Client: A histidine stands out amid the greasy side chains at this site on my target, a surface antigen from Oxalobacteraceae.

Target sequence: MYKKSLKIISAAAVLLLAASSVQAANMRFLDATPITYLKKKDHADLHKAAAAVLDDKKDGESANWTNEGLGNSVRINAEISVANTTNDNATTCRSLTVVLHAKGQDQTLTLPLCKKAAGAWAIEKK

Starting minibinder: SLEEAASVVLFLLMLSDDSPEEKRAIAYYMLRTYVEENGLDNPEAYKLVEELTEKIMEILEKYDNQ

Structure prediction before any mutation:
Amino acid sequence: MYKKSLKIISAAAVLLLAASSVQAANMRFLDATPITYLKKKDHADLHKAAAAVLDDKKDGESANWTNEGLGNSVRINAEISVANTTNDNATTCRSLTVVLHAKGQDQTLTLPLCKKAAGAWAIEKK
Amino acid sequence: SLEEAASVVLFLLMLSDDSPEEKRAIAYYMLRTYVEENGLDNPEAYKLVEELTEKIMEILEKYDNQ
Repeated sequence: MYKKSLKIISAAAVLLLAASSVQAANMRFLDATPITYLKKKDHADLHKAAAAVLDDKKDGESANWTNEGLGNSVRINAEISVANTTNDNATTCRSLTVVLHAKGQDQTLTLPLCKKAAGAWAIEKK
Repeated sequence: SLEEAASVVLFLLMLSDDSPEEKRAIAYYMLRTYVEENGLDNPEAYKLVEELTEKIMEILEKYDNQ
């Protein structure tokens, strides 16, 4: 004879875990963020500024960037900073932080970037 | 966080000249890698990675049509 009541506790625990692990992703965070107001000319100029910060600034230093004069009616500003610089075997790694501001909202982007001697900055891979 | 990872992926792919098919693969790989490296690899997380990948592609299509 099987006892049904003994297995109910186990089934309820599994159902509670499944319910707690199922949650709707907040996809709307991508719809109206500062990133989405960047046009192609803005993006290119911002990346040039970020490369200059990566090459020229010390940890904890920052530079300001704006898309003023690039033809976009939405004013966008950024603060670009670097931290956590390491040097191993001719490879330099830095944490780049870009804080974008547009339409009264801020968005923070943190990118772990590495560069070999003569190479370009690229996302750190494992 | 996964939201921060998705925002970084979107930002990077807006500058890329890769085809939409290549961008989709890159987005999926970067988000899946983030999930696996942070010990989040479960069926719900992989479904979220797929949904975020498609949302990123939707935004990139709008961006590329400007």

Consultant: That is target H43, touched by binder F11, M14, L15 and Y63. The binder's first and third helices supply most contacts. Nothing here is measured: structures and effects on binding are all model predictions. Each round mutates the template, the best binder so far.

Client: Do A5→W, S7→N, L12→H and L15→G hurt or help?

Consultant: They help greatly, by prediction, and become the template. On the first helix, W5 reaches target P112 and K125, where alanine had no steady contact. N7 keeps serine's hydrogen bond to target Q107, adds one to the F29 backbone and touches I35. H12 retains target I123 but releases L111, while G15 gives up most of leucine's contact. The pose shifts, and no mutation can be credited alone.

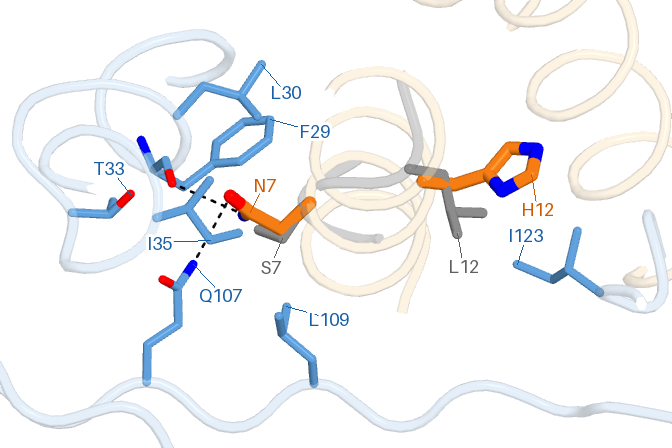
S7→N and L12→H near target F29, Q107 and I123, with old side chains gray, new ones orange and target residues blue. These views use one predicted model apiece and draw its polar contacts as dashes; some don't hold up in repeat predictions, and the text doesn't count them.

Client: What would you expect from W5→A, H12→L and Y63→F?

Consultant: Much weaker binding, likely. L12 regains target L111, and F63, on the third helix, adds target L38 and H43. But alanine abandons target P112 and K125, and the pose moves. Losing the broad tryptophan ring may outweigh those gains.

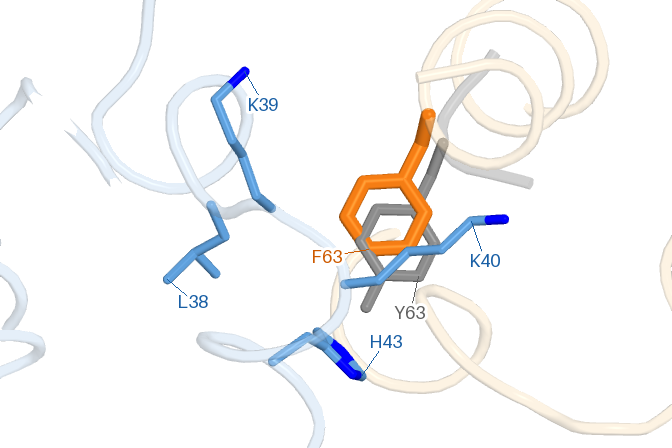
Y63→F beside target L38, K39, K40 and H43.

Client: Does the variant with A6→P, V8→I and E37→M outperform the template?

Consultant: No, it is predicted to underperform badly. P6 presses closer to target F29 and L30, I8 adds L109, and M37 keeps K126. However, binder F11 loses target L111. Proline lacks a backbone hydrogen-bond donor and may distort the first helix.

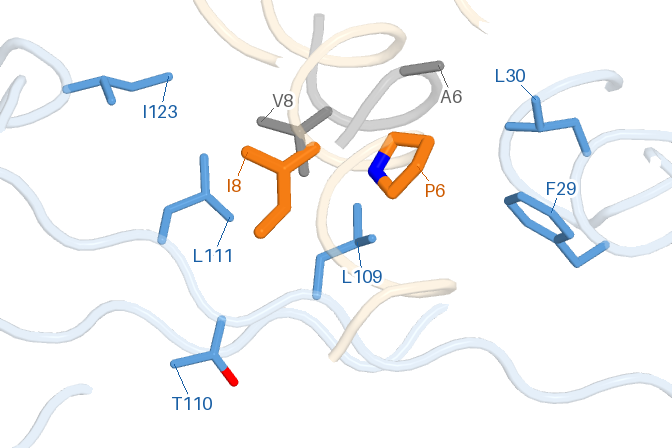
V8→I and A6→P near target F29, L30, L109 and L111.

Client: Has binding improved with L10→I, E44→K, L48→E and Y63→N?

Consultant: No, predicted binding has declined sharply. N63 trades ring contacts with target K39 and K40 for a hydrogen bond to the L38 backbone, perhaps a poor exchange. I10 adds target L30, while positions 44 and 48 hardly participate. The binder shifts, and its F11 leaves target L38.

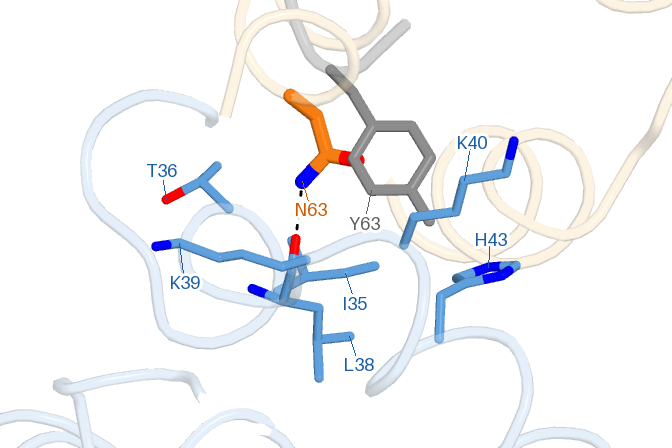
Y63→N beside target L38, K39 and K40.

Client: Verdict on E3→W, V8→M, L52→F and Y63→W?

Consultant: Strongly detrimental, as modelled. W3 and W63 gain hydrogen bonds to the target backbone, and M8 adds target T110. Yet F52 loses target F29, as does binder N7. These bulkier side chains may fit less well despite their new contacts.

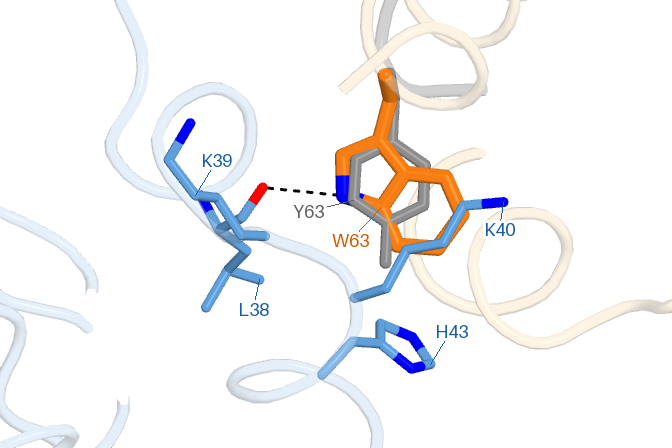
Y63→W beside target L38, K39, K40 and H43.

Client: What is the expected effect of W5→A, M30→R and Y63→F?

Consultant: They are expected to diminish binding greatly. F63 adds target H43, but alanine again vacates P112 and K125. On the second helix, R30 largely loses methionine's hold on target I123 and K125. A positive charge plausibly suits that lysine-rich loop poorly.

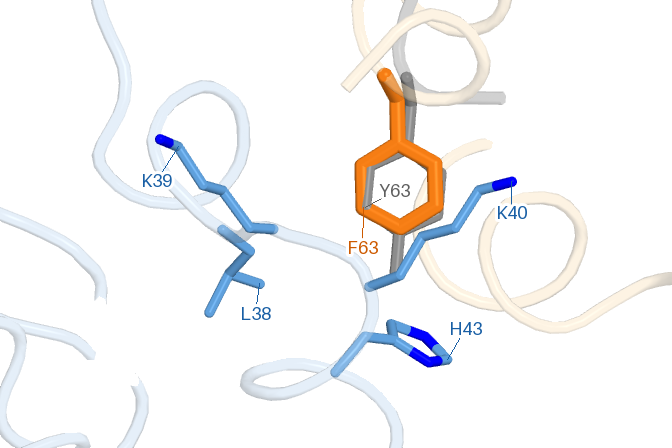
Y63→F against target K39, K40 and H43.

Client: Do N7→S, V8→M and E37→D hurt or help?

Consultant: They hurt considerably, the prediction says. Serine keeps target Q107 but loses F29 and I35, and the shorter D37 only grazes target K126. M8 adds target I123, while binder F11 loses I35, so methionine may be disturbing its neighbours' fit.

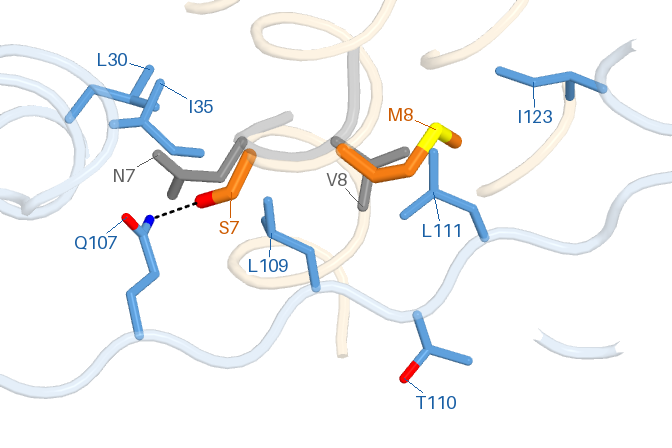
N7→S and V8→M near target I35, Q107, L111 and I123.

Client: What would you expect from V8→A, E51→Q, L52→E and D64→E?

Consultant: Expect far weaker binding. A8 scarcely reaches target L111, which valine covered. E52 loses target M27 and puts a charge against F29, probably unwelcome on that oily patch. E64 drops the salt bridge to target K40, and position 51 stays peripheral.

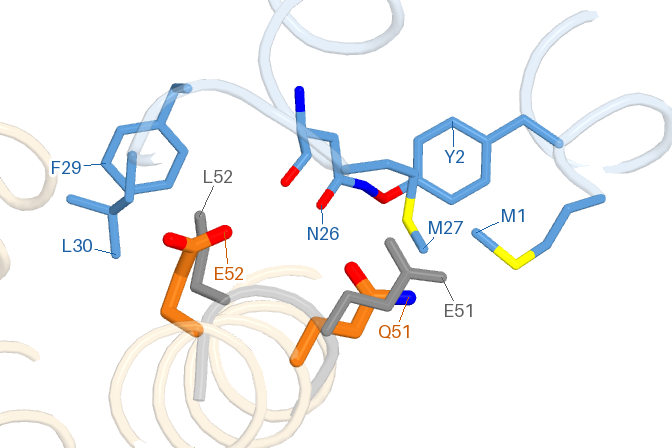
L52→E and E51→Q near target N26, M27 and F29.

Client: Does L10→F with F11→T, G15→N and T33→Y outperform the template?

Consultant: No, it falls far short in the prediction, with no reliable placement to read contacts from. In the template, L10 rests on target I35, and F11 sits among target I35, L38, H43, L46, L109 and L111; G15 and T33 are marginal. Small, polar threonine probably cannot fill that pocket.

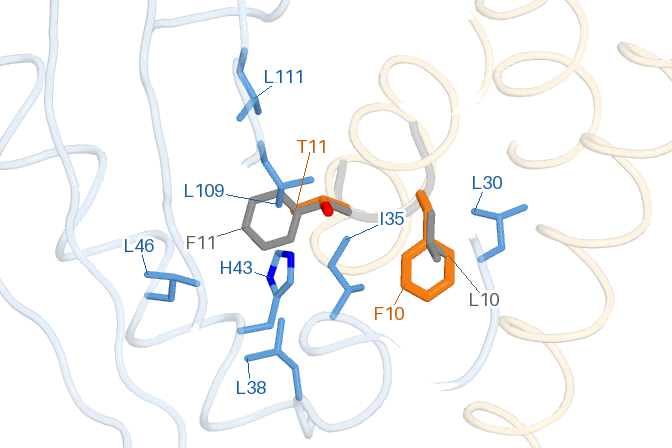
F11→T and L10→F overlaid on the template's pose, near target I35, L38, H43 and L109.

Client: Is binding better with A6→L, Y29→F and K55→I?

Consultant: No, modelled binding drops steeply. On the third helix, I55 forfeits lysine's salt bridge to target D31 and its contacts with M27 and L30. In a shifted pose, it meets target Q23 and L6 meets V22. Binder F29 still touches target K125. The lost charge pair may have helped position the binder.

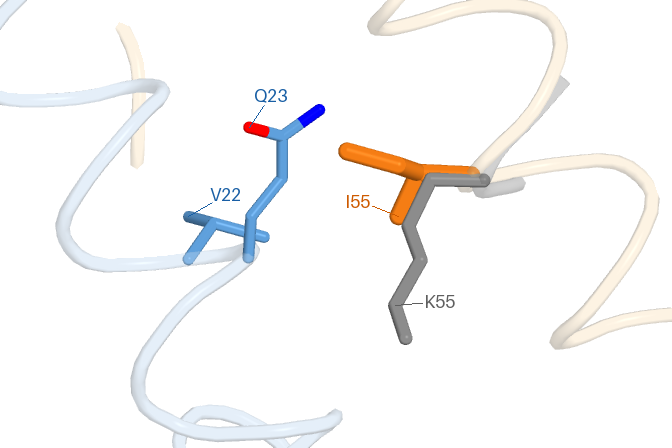
K55→I near target V22 and Q23, with the old binder overlaid on the new pose.

Client: Verdict on F11→R, K47→H and I59→W?

Consultant: Predicted to be very detrimental, and the binder's placement is again uncertain. Arginine would bring charge into F11's mostly hydrophobic pocket, and tryptophan might crowd target L30, where I59 rested. Binder K47 had little contact to lose.

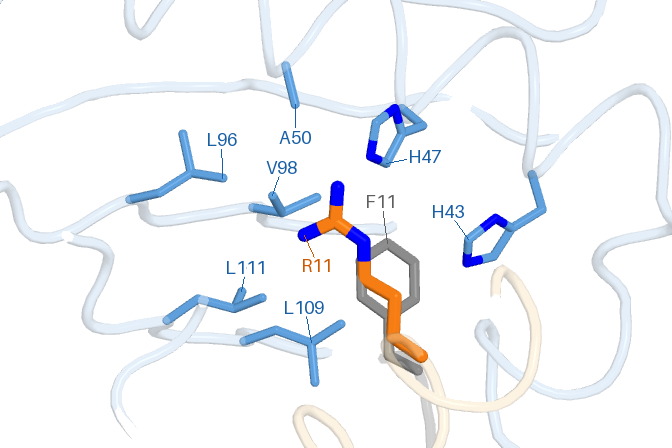
F11→R overlaid on the template's pose, near target H43, L109 and L111.

Client: What effect should E3→D, F11→A, M30→L and K47→H have?

Consultant: A large loss of binding is expected. A11 keeps target I35 and the backbone hydrogen bond involving H43, but leaves L38, L46, L109 and L111 behind, suggesting the ring's bulk matters. Binder L30 loses target I123, D3 still touches target F29, and binder H47 makes no steady contact.

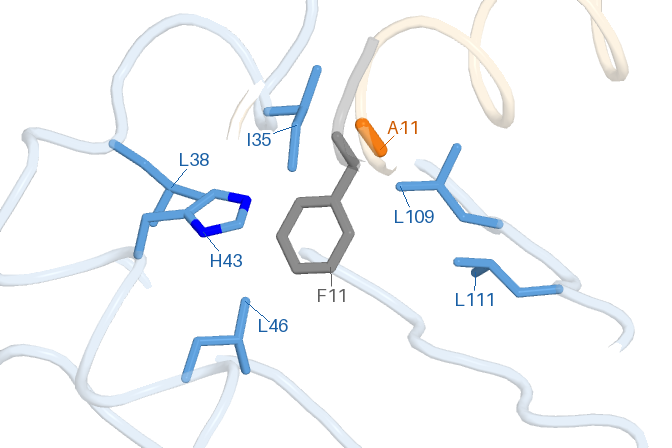
F11→A amid target I35, L38, H43, L46, L109 and L111.

Client: Do E3→K, L52→I and Y63→F hurt or help?

Consultant: They help, by prediction, and this becomes the template. K3 stays on target F29, and I52 on M27 and F29. F63 adds target L38 and H43 to K39 and K40, while binder I56 and I59 gain target L30 and D31 respectively. Dropping the hydroxyl may let the ring settle better. Y63→F also appeared in two losing variants, both lacking W5, so its own contribution is unresolved.

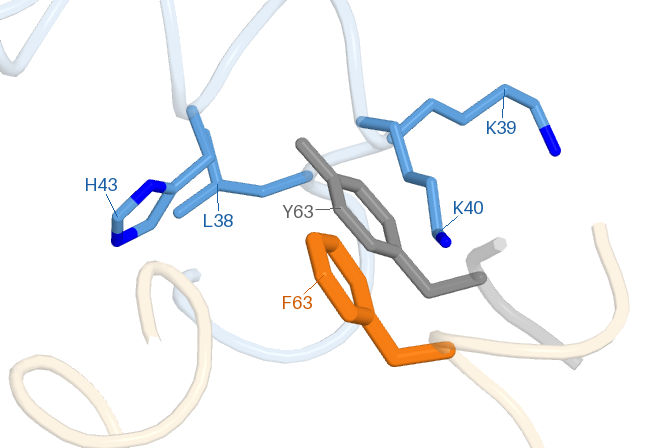
Y63→F among target L38, K39, K40 and H43.

Client: What would you expect from N7→A, K47→R, E51→M and D64→E?

Consultant: Expect roughly unchanged binding, so the template stays. Alanine surrenders both hydrogen bonds, to target F29 and Q107. M51 now lies against target Q23 and M27, E64 gains a backbone hydrogen bond with K40, and R47 remains uninvolved. Either these gains compensate, or N7 matters less than its contacts suggest.

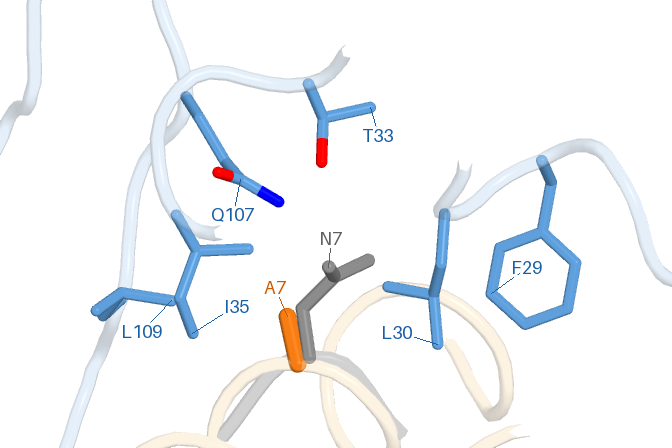
N7→A near target F29, I35 and Q107.

Client: Does the variant with G15→E, E37→Y, K47→H and F63→V outperform the template?

Consultant: No, its predicted binding is much poorer. E15 reaches target H47 and Y37 leans on target K126, while binder position 47 stays idle. V63 loses target K39, K40 and H43 and merely brushes L38. Valine seems too short to replace a ring here.

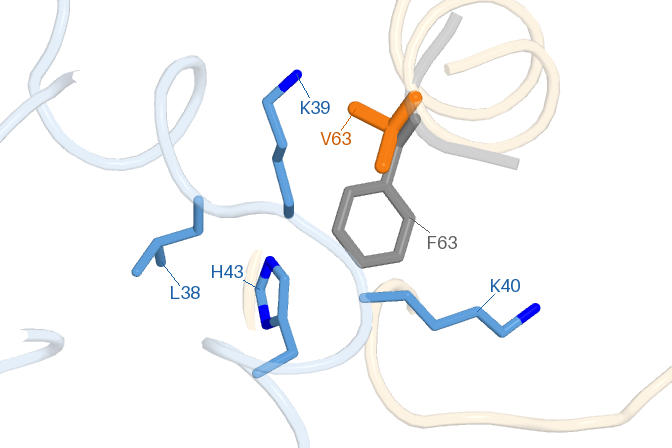
F63→V beside target L38, K39, K40 and H43.

Client: Has binding improved with W5→H, A6→M, M30→F and L48→M?

Consultant: No, computed binding has declined greatly. H5 loses target P112, I123 and K125, and F30 keeps little of methionine's contact with the latter two. The pose shifts, with M6 on target F29 and L30, and M48 on V22. Apparently a smaller, more polar ring cannot stand in for tryptophan.

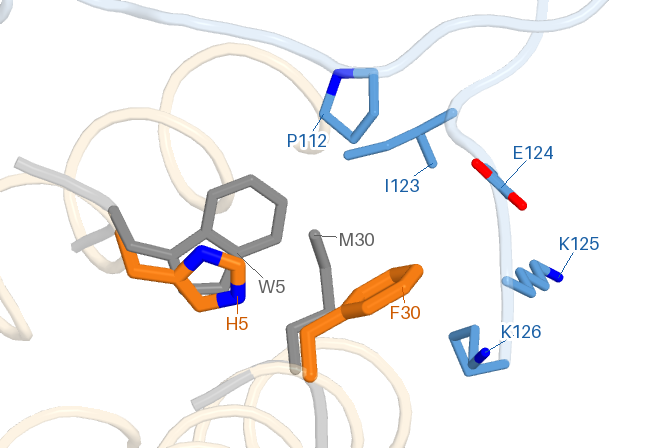
W5→H and M30→F near target P112, I123 and K125.

Client: Verdict on A6→S, L10→E and Y29→R?

Consultant: Detrimental in the model, though less severely. S6 stays marginal, and E10 still touches target I35 but sets a charge against a hydrophobic side chain, probably at a cost. R29 loses tyrosine's contact with target K125, possibly through repulsion. Binder N7 also loses both hydrogen bonds.

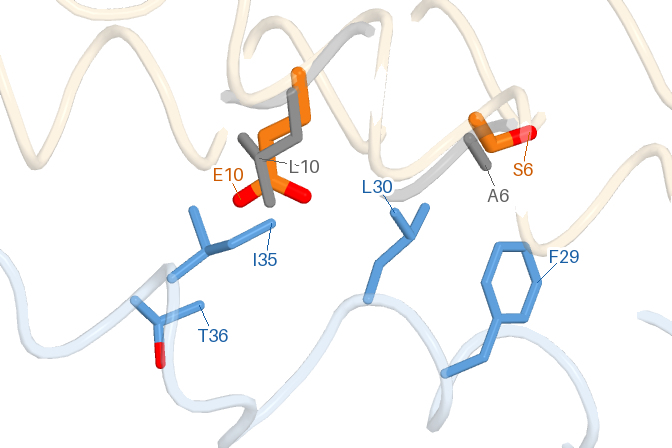
L10→E and A6→S near target F29, L30 and I35.

Client: Which design is best overall?

Consultant: The template carrying E3→K, A5→W, S7→N, L12→H, L15→G, L52→I and Y63→F. It is predicted to bind far better than the start, with a confidently modelled interface.

Final sequence: SLKEWANVVLFHLMGSDDSPEEKRAIAYYMLRTYVEENGLDNPEAYKLVEEITEKIMEILEKFDNQ

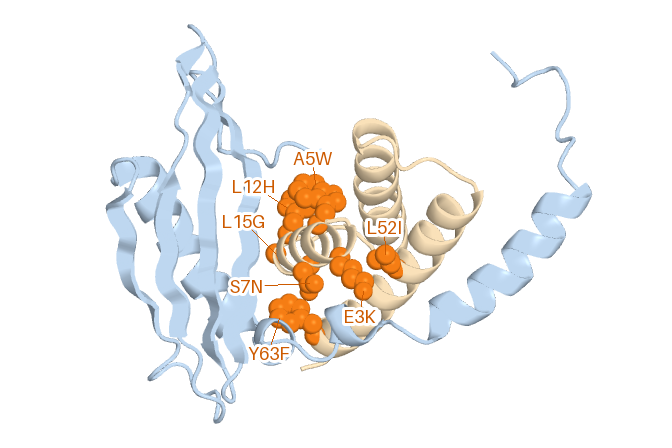
The final complex, with the target pale blue, the binder pale orange and side chains changed from the start as orange spheres.

Client: So what does this target want?

Consultant: The predictions favor three aromatic anchors on the binder: F11 in the pocket around target H43, L46 and L109; W5 against target P112, I123 and K125; and F63 across target L38, K39, K40 and H43. Around them, they favor moderately sized hydrophobic side chains: V8 on target L111, L10 on I35, M30 on I123, I52 on M27 and F29, and I59 on L30. Binder K55 supplies a positive partner for target D31. N7 offers hydrogen bonds but appears replaceable.

Since the mutations came in groups, these preferences are inferences. They argue against shrinking the anchors, putting charges at binder positions 10, 11 or 52, placing arginine near target K125, and introducing proline into the first helix.